# Mutating a minibinder against a bacterial cyclophilin-like fold protein

The target was a bacterial cyclophilin-like fold protein.

Target sequence: MPDTVRLSIDYQTFEIALYDNATTRAMCAALPQTIAMTRWGGEYYGSFSTRIAVDSDRRSDFQPGEVALWPAGNAFCIFFGPTPVSTGETPRMASPGVAIGKIAGDIEALHEMDDDIVATLSK

Starting minibinder sequence: NPSEEEIEKRASEVLAVFGPRLFFVARENGINVSEDEMRALVKKYIAKGYDEQAVFKAFMELFQ

In silico complex, binder last:
Amino acid sequence: MPDTVRLSIDYQTFEIALYDNATTRAMCAALPQTIAMTRWGGEYYGSFSTRIAVDSDRRSDFQPGEVALWPAGNAFCIFFGPTPVSTGETPRMASPGVAIGKIAGDIEALHEMDDDIVATLSK
Amino acid sequence: NPSEEEIEKRASEVLAVFGPRLFFVARENGINVSEDEMRALVKKYIAKGYDEQAVFKAFMELFQ
């Protein structure tokens, strides 16, 4: 399993520093993935094209720049701010999910993107 | 007791924020629910005194 994966949206490229867990390994085995994503407050989410096996601890609270797998929707999630279910200023997932990794560097471009985007995840 | 007009307005507000996410999770779990059916359920919860986050939580439990 690589230490990082690439996230490409439009002309922007981000590097994701991966967490080491069984779900992250399952996601990496399914790359590359092209994911149609929808904005939901400070989150983009969209389904993987294949089912990703979930075998890791789950949590609901995340930090800006974290990415995750939402089992309820077989979805890739990108957090950059509070979501409609947040209780404060930090991201909260719609229901418990698995932390996958964190975007290295500046994420400000995510705030400026469209409501609907197409993301590519690759090794 | 909220009026029918108040319930309709609040249902529209709930669906504007949470509706797309609720339909997404329903579809991903093989649950067929129409826009009319979703709205009727949201209105039912609002009539029982649920706020929007409580409505969303109830649906998430229902769809999983």
């Amino acid at each position: 399993m690589p230490d990082t994966v690439r996230l490409s949206i439009d002309y922007q490229t981000f590097e994701i520093a991966l967490y080491d867990n069984a779900t992250t390994r399952a996601m990496c085995a399914a790359l590359p993935q092209t994911i149609a994503m929808t904005r939901w407050g400070g989150e983009y989410y969209g389904s993987f094209s294949t089912r990703i096996a979930v075998d890791s601890d789950r949590r609901s609270d995340f930090q800006p720049g974290e990415v995750a797998l939402w089992p309820a929707g077989n979805a890739f999630c990108i957090f950059f701010g509070p979501t409609p279910v947040s209780t404060g200023e930090t991201p909260r997932m719609a229901s418990p999910g698995v932390a996958i990794g964190k975007i290295a560097g500046d994420i400000e471009a995510l705030h400026e993107m469209d409501d609907d985007i197409v993301a590519t995840l690759s090794k | 007791n909220p009026s029918e007009e108040e319930i309709e307005k609040r249902a529209s507000e709930v669906l504007a924020v949470f509706g797309p996410r609720l339909f997404f999770v329903a579809r991903e779990n093989g649950i067929n629910v129409s826009e009319d059916e979703m709205r009727a359920l949201v209105k039912k919860y609002i009539a029982k005194g649920y706020d929007e986050q409580a409505v969303f939580k109830a649906f998430m439990e229902l769809f999983q």

All structures and binding effects here were computed, so experiments might show something different.

## Round 1: R21L and V25L

Two residues on the binder's first helix became leucine. R21 had rested against the target's W40, Y45 and W70 and formed a salt bridge with E43, while V25 had touched the target's W70 and A72. The double mutant ranked lower than the starting design, which remained the current lead.

Both leucines kept the nonpolar contacts, but the salt bridge was gone. Elsewhere, the binder's N29 and Q64 let go of target A72, and its F56 left target W40. Losing the charge pair was a plausible cost, though the two mutations could not be judged separately.

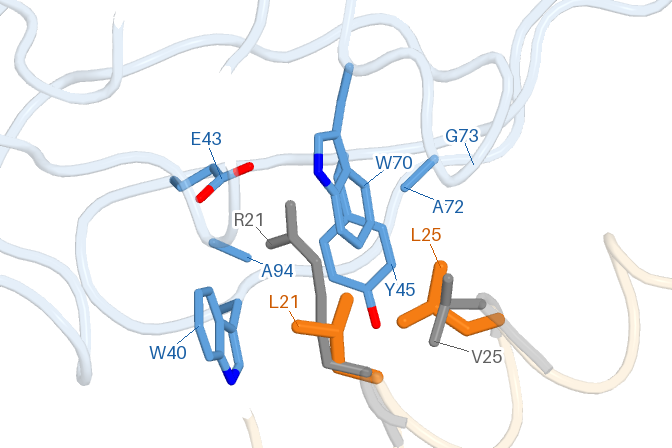
R21L and V25L near target W40, E43, Y45, W70 and A72, with old side chains in gray, new ones in orange and target residues in blue. The close-ups each come from a single predicted structure, whose polar contacts are dashed; a bond that most other predictions lack is treated as absent in the text.

## Round 2: F56L

F56, on the binder's third helix, lay against the target's W40, V85 and A94. With leucine in its place, predicted affinity was lower.

L56 reached only A94. The binder's Q53 also lost its hydrogen bond to the backbone of target P84, and Q64 came away from target A72. Leucine was probably too short to span the surface that the ring had covered.

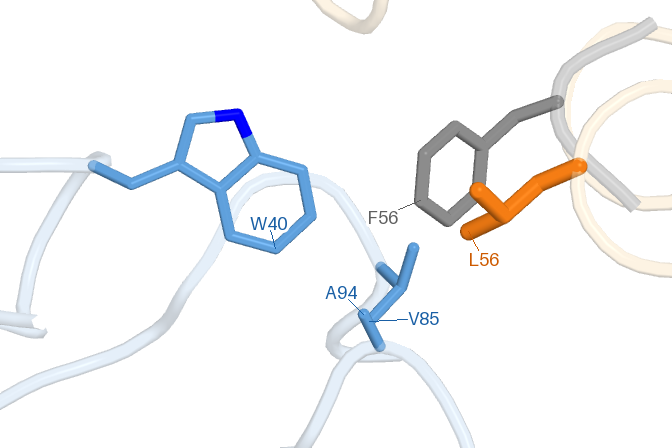
F56L beside target W40, V85 and A94.

## Round 3: F56Y

Tyrosine came next at the same position, adding a hydroxyl to the ring that touched target W40, V85 and A94. The calculation disfavored it.

Y56 kept V85 and A94 and hydrogen-bonded to the A94 backbone, and the binder's R21 also gained contact with A94. However, the ring no longer touched W40. Accommodating the hydroxyl may have shifted it, at a price the new hydrogen bond did not repay.

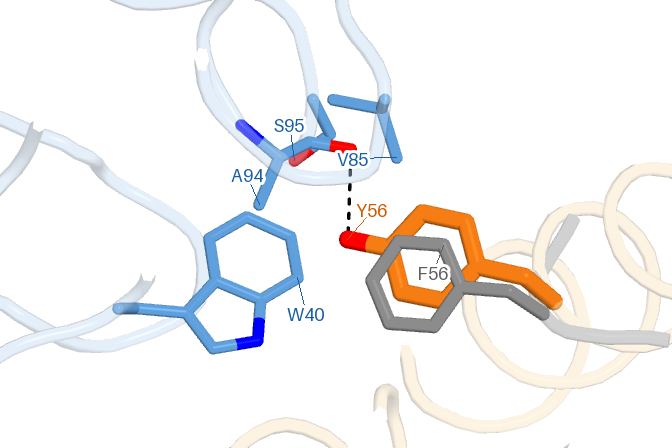
F56Y with target W40, V85, A94 and S95.

## Round 4: R21T

The binder's R21, which ran past target W40, Y45 and W70 and paired with E43, was replaced by threonine. This variant ranked far lower than the current lead.

It could not be placed on the target with any certainty, so there were no new contacts to read. A short, branched side chain would be expected neither to cover those aromatic rings nor to reach E43, and threonine also suits a helix less well than arginine.

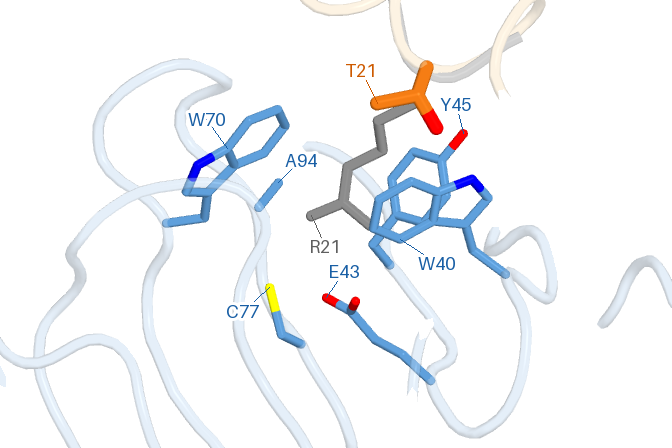
R21T laid onto the earlier design's pose, among target W40, E43, Y45 and W70.

## Round 5: F24R

Arginine replaced F24 of the first helix, whose ring covered a broad target patch made of Y45, G46, S47, W70, G73 and A75. The mutation was computed to be strongly unfavorable.

No reliable bound arrangement emerged. Glycine and alanine leave room for a flat ring to approach closely, and a flexible, charged side chain would likely have to shed water there without finding an acidic partner in the patch.

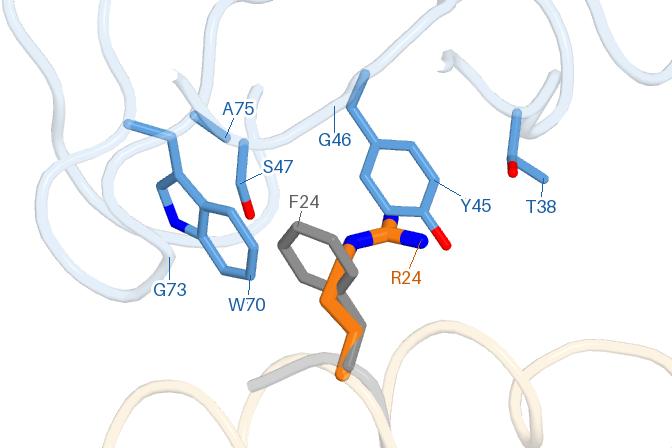
F24R superimposed on the earlier design's pose, with target Y45, G46, S47, W70, G73 and A75.

## Round 6: V17A

On the first helix, V17 hydrogen-bonded through its backbone to target W40 and leaned its side chain on target P84. Trimming it to alanine lowered predicted affinity.

The backbone bond survived, but A17 fell short of P84, and the binder's Q53 lost its hydrogen bond to that proline's backbone. The binder's R21 gained contact with target A94, apparently without compensating. Position 17 seemed to need enough nonpolar bulk to reach the proline ring.

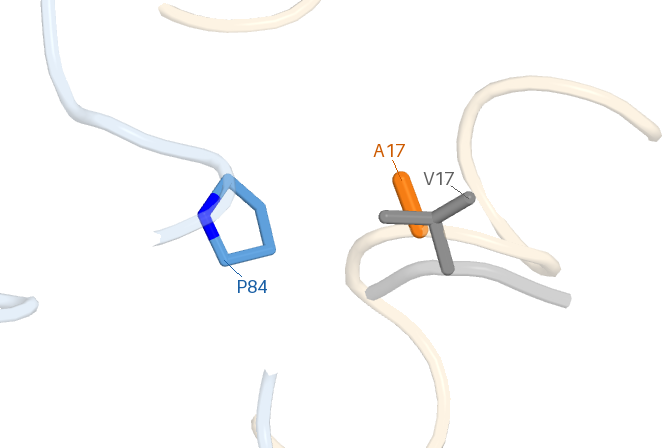
V17A next to target P84.

## Round 7: E28Q and N29S

Two polar neighbors on the first helix changed together. E28 had hydrogen-bonded to target S47 and touched G73, while N29 had hydrogen-bonded to the backbone of target A72. The pair was disfavored by the calculation.

Q28 preserved the glutamate's contacts, whereas S29 made no lasting contact and the binder's Q64 slipped off A72. A looser hold on that target loop was the most visible explanation, although removing the charge at position 28 may also have mattered.

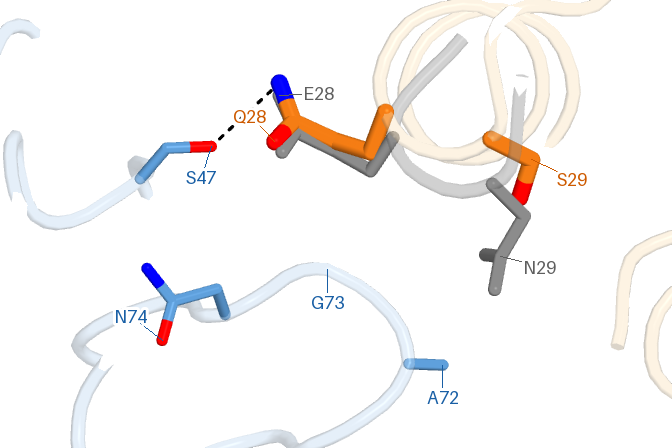
E28Q and N29S near target S47, A72, G73 and N74.

## Round 8: E28K

This mutation reversed the charge of the binder's E28, the partner of target S47 and G73. Predicted affinity was much lower.

The modelled complex was too uncertain to interpret. Glutamate and glutamine can both accept a hydrogen bond from a serine hydroxyl, whereas the charged amine of lysine can only donate. That difference may have contributed, but the known contacts did not explain so large a drop.

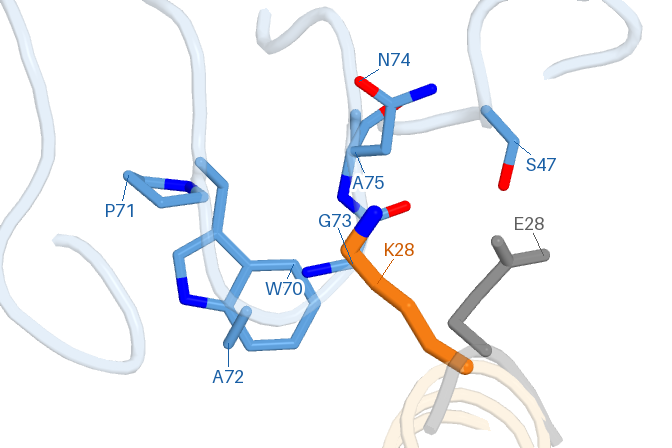
E28K placed on the earlier design's pose, alongside target S47 and the stretch from W70 to A75.

## Round 9: F18L

F18 of the first helix, which sat against target W40 and P84, became leucine. The calculation strongly disfavored the change.

L18 held on to W40 but lost P84. The binder's Q53 moved its hydrogen bond from the backbone of target P84 to that of V85, and Q64 left target A72. Aromatic rings stack well against both tryptophan and proline, so phenylalanine probably bridged them in a way leucine could not.

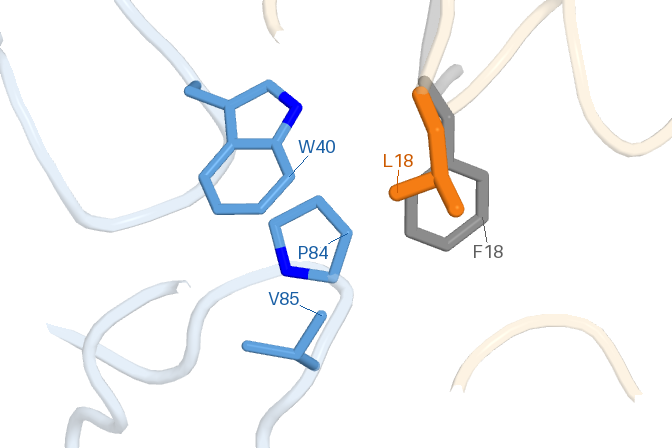
F18L beside target W40, P84 and V85.

## Round 10: Q53K

Lysine replaced Q53, the third-helix residue that hydrogen-bonded to the backbone of target P84. The variant ranked higher and became the current lead, so Q53K was carried forward.

K53 lay along target V85 and hydrogen-bonded to the backbone of S86. Lysine may have suited this loop because its long methylene chain could rest on the valine while its amine reached a carbonyl farther along.

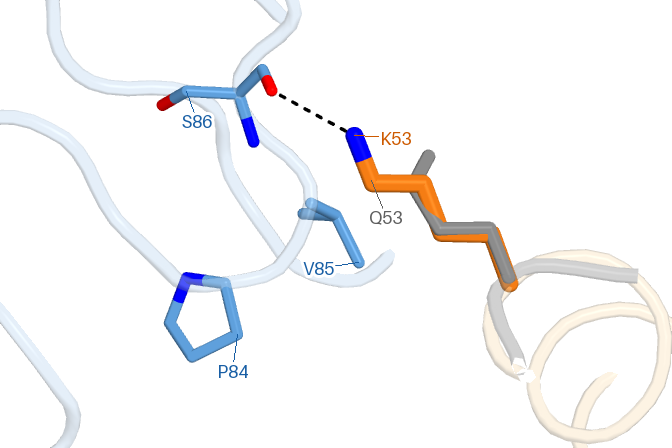
Q53K with target P84, V85 and S86.

## Round 11: F18L and R21K

The binder's F18, in contact with target W40 and P84, became leucine, while R21, which touched target W40, Y45 and W70 and paired with E43, became lysine. Together they ranked far below the current lead.

K21 reproduced the arginine's contacts, including the salt bridge. L18 only grazed target W40 and V85, and the binder's K53 lost its bond to target S86. Since F18L alone had been strongly disfavored, it could have accounted for the result, leaving the effect of lysine at position 21 unresolved.

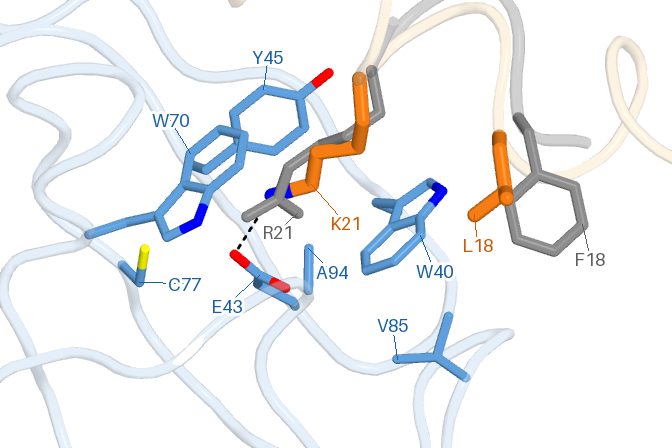
R21K and F18L among target W40, E43, Y45, W70 and V85.

## Round 12: M60E

M60 on the third helix rested against target W70. Exchanging it for glutamate was computed to be highly unfavorable.

E60 found no stable partner on the target. Along the same helix, K53 lost its bond to target S86 and F56 parted from target W40. A carboxylate is costly to bury against a tryptophan, and its preference for water may have unsettled the helix's fit.

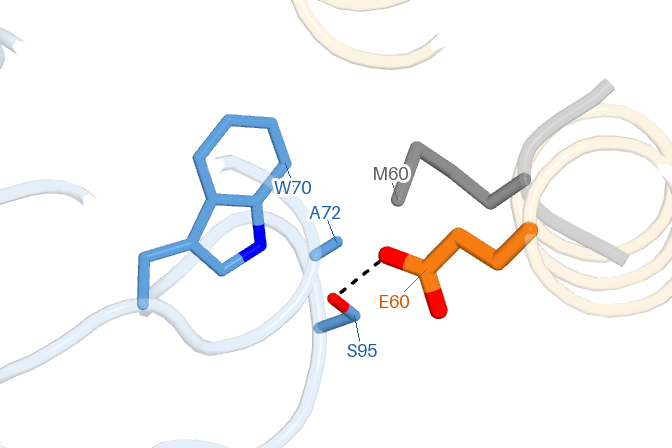
M60E near target W70, A72 and S95.

## Round 13: F18Y and R21M

Tyrosine replaced the binder's F18, which bridged target W40 and P84, and methionine replaced R21, the partner of target W40, Y45, W70 and E43. Predicted affinity fell far below that of the current lead.

Both new residues kept the nonpolar contacts, but the salt bridge disappeared and the binder's V25 lost target A72. The missing charge pair and an awkwardly placed tyrosine hydroxyl were both possible causes, and this round could not distinguish them.

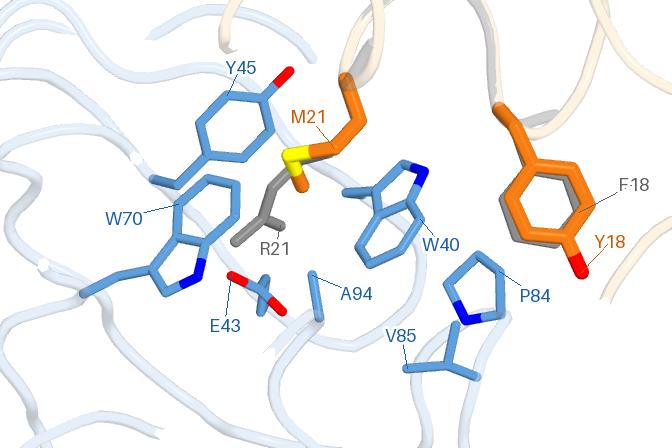
R21M and F18Y with target W40, E43, Y45, W70 and P84.

## Round 14: R21L

R21L was now made alone, removing the arginine that joined the target's W40, Y45 and W70 cluster to E43. The design ranked lower.

L21 still touched those rings but could not form the salt bridge. The binder's V25, K53 and F56 also lost their respective contacts with target A72, S86 and W40. The penalty was milder than threonine's had been on the starting design, suggesting that nonpolar bulk did part of the arginine's job and that its reach and charge added more.

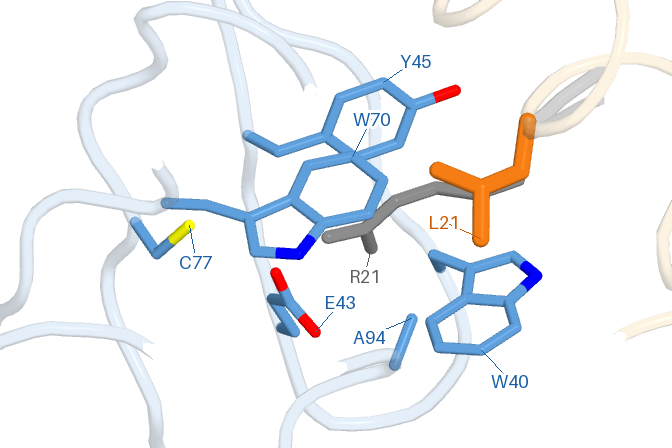
R21L among target W40, E43, Y45 and W70.

## Round 15: F56M

Methionine took the place of the binder's F56, whose ring met target W40, V85 and A94. This mutation was computed to be unfavorable.

M56 reached W40 and V85 but missed A94. Leucine, tyrosine and methionine had each given up some part of this patch, which suggested that phenylalanine had the shape to cover all of it.

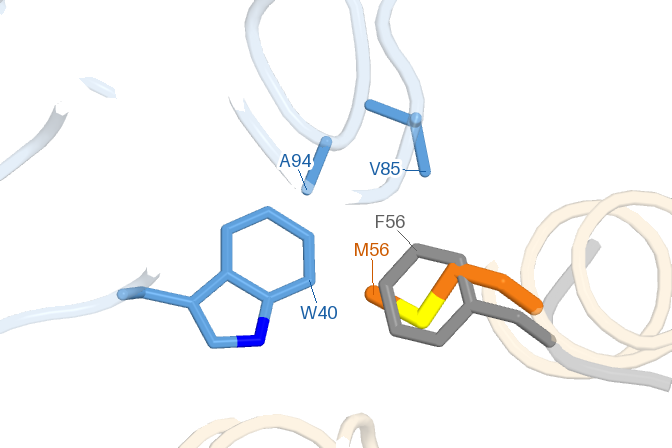
F56M beside target W40, V85 and A94.

## Round 16: V17I and Q64S

The binder's V17, with its backbone bond to target W40 and its side chain on P84, became isoleucine. Its C-terminal Q64, which touched target A72, became serine. The calculation favored the pair, and both mutations joined Q53K in the current lead.

I17 and S64 kept the same partners as before, so the contacts did not explain the gain. A fuller fit of isoleucine against P84 would agree with the penalty for alanine at position 17, but neither mutation was tested alone.

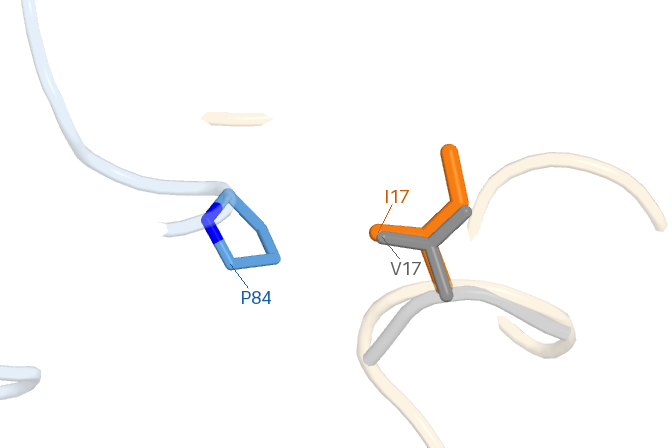
V17I next to target P84.

## Round 17: M60L

The binder's M60, lying against target W70, was changed to leucine. Predicted affinity was higher, and M60L was kept in the current lead.

L60 retained W70 and also touched target A94. Its branched, less flexible side chain probably filled that space more snugly. Taken with the glutamate result, this pointed to a preference for a nonpolar residue here.

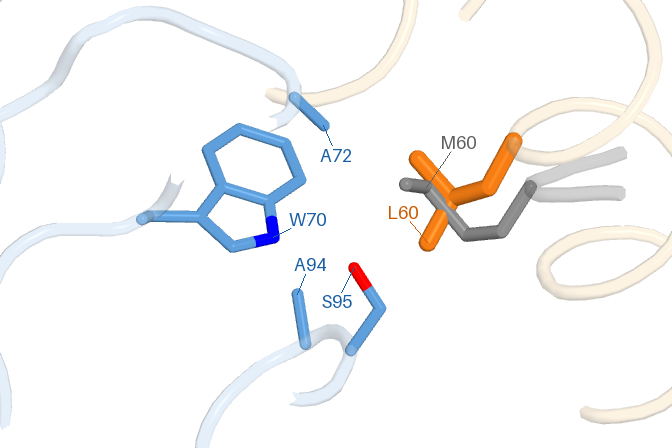
M60L with target W70, A72, A94 and S95.

## Round 18: R21P and L60E

Proline replaced the binder's R21, which engaged target W40, Y45, W70 and E43, and glutamate replaced L60, which touched target W70 and A94. The combination was heavily disfavored by the calculation.

P21 retained only W40, and E60 made no persistent contact. The binder's K53 lost its bond to target S86, and F56 came off target W40 and A94. Either mutation could have done harm, since proline tends to distort a helix and glutamate at position 60 had already fared badly alone.

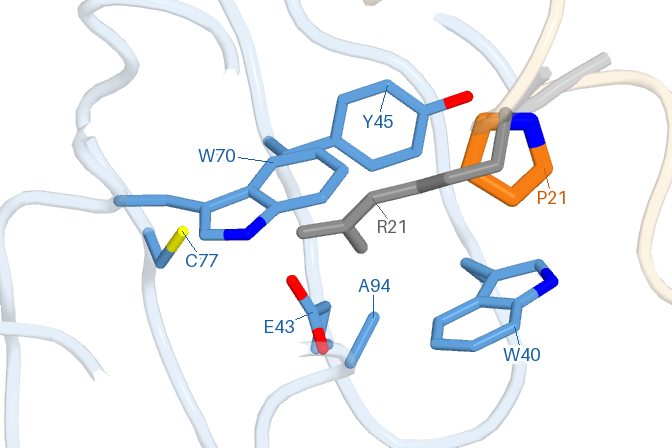
R21P near target W40, E43, Y45 and W70.

## Round 19: F18Y and R21N

The binder's F18, set against target W40 and P84, again became tyrosine. This time asparagine replaced R21 at its site beside target W40, Y45, W70 and E43. The variant ranked far lower, and the current lead stood.

The prediction gave no dependable placement of the binder. Asparagine, like threonine, was probably too short and polar to cover the aromatic cluster, and it had no charge for E43. F18Y was never tried alone, so its share remained unknown.

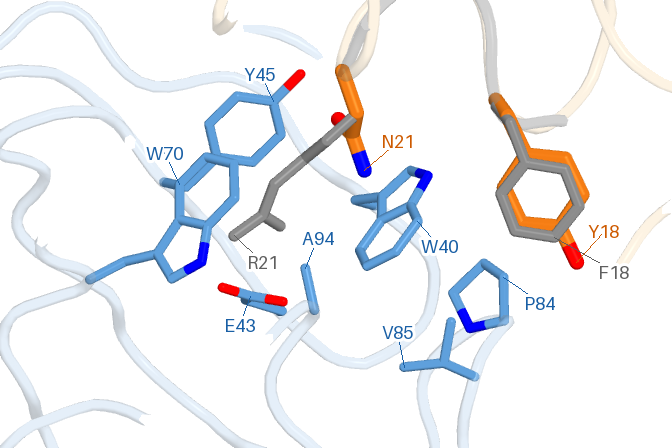
R21N and F18Y overlaid on the earlier design's pose, with target W40, E43, Y45, W70 and P84.

## The design with V17I, Q53K, M60L and Q64S

The best design was the one from round 17. It ranked far higher than the starting design, and its interface was predicted with confidence.

Final sequence: NPSEEEIEKRASEVLAIFGPRLFFVARENGINVSEDEMRALVKKYIAKGYDEKAVFKAFLELFS

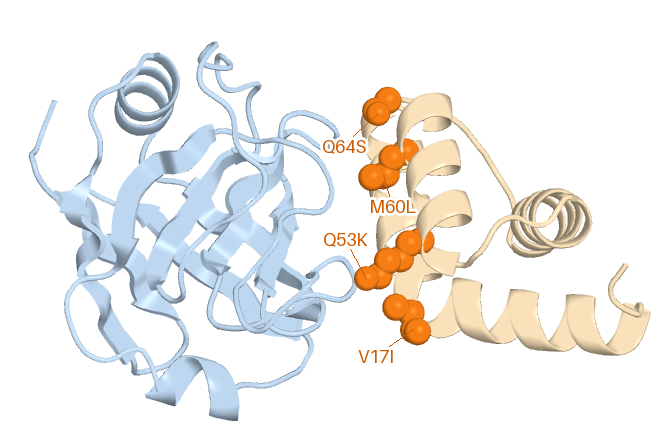
The whole final complex, with the target in pale blue, the binder in pale orange and the side chains that differ from the start as orange spheres.

## What the predictions favored in a binder

The predictions favored a first helix that covered the target's aromatic strand residues W40, Y45 and W70. Binder position 21 did best with arginine, which lay along these rings and paired with target E43. Phenylalanine was preferred at 18, bridging target W40 and P84, and at 24, covering the patch around target G46 and A75. A branched nonpolar residue at 17 reached target P84. Farther along the helix, V25 touched target W70 and A72, while E28 and N29 supplied hydrogen bonds to target S47 and the A72 backbone.

On the third helix, the calculation favored lysine at 53 for the backbone of target S86, phenylalanine at 56 for target W40, V85 and A94, and leucine at 60 for target W70 and A94. The gains all came from modest changes around an unchanged core of F18, R21, F24 and F56. The predictions argued against shrinking the side chain at 17, replacing those phenylalanines, putting a short or uncharged residue at 21, and placing a positive charge at 24 or 28 or a negative one at 60.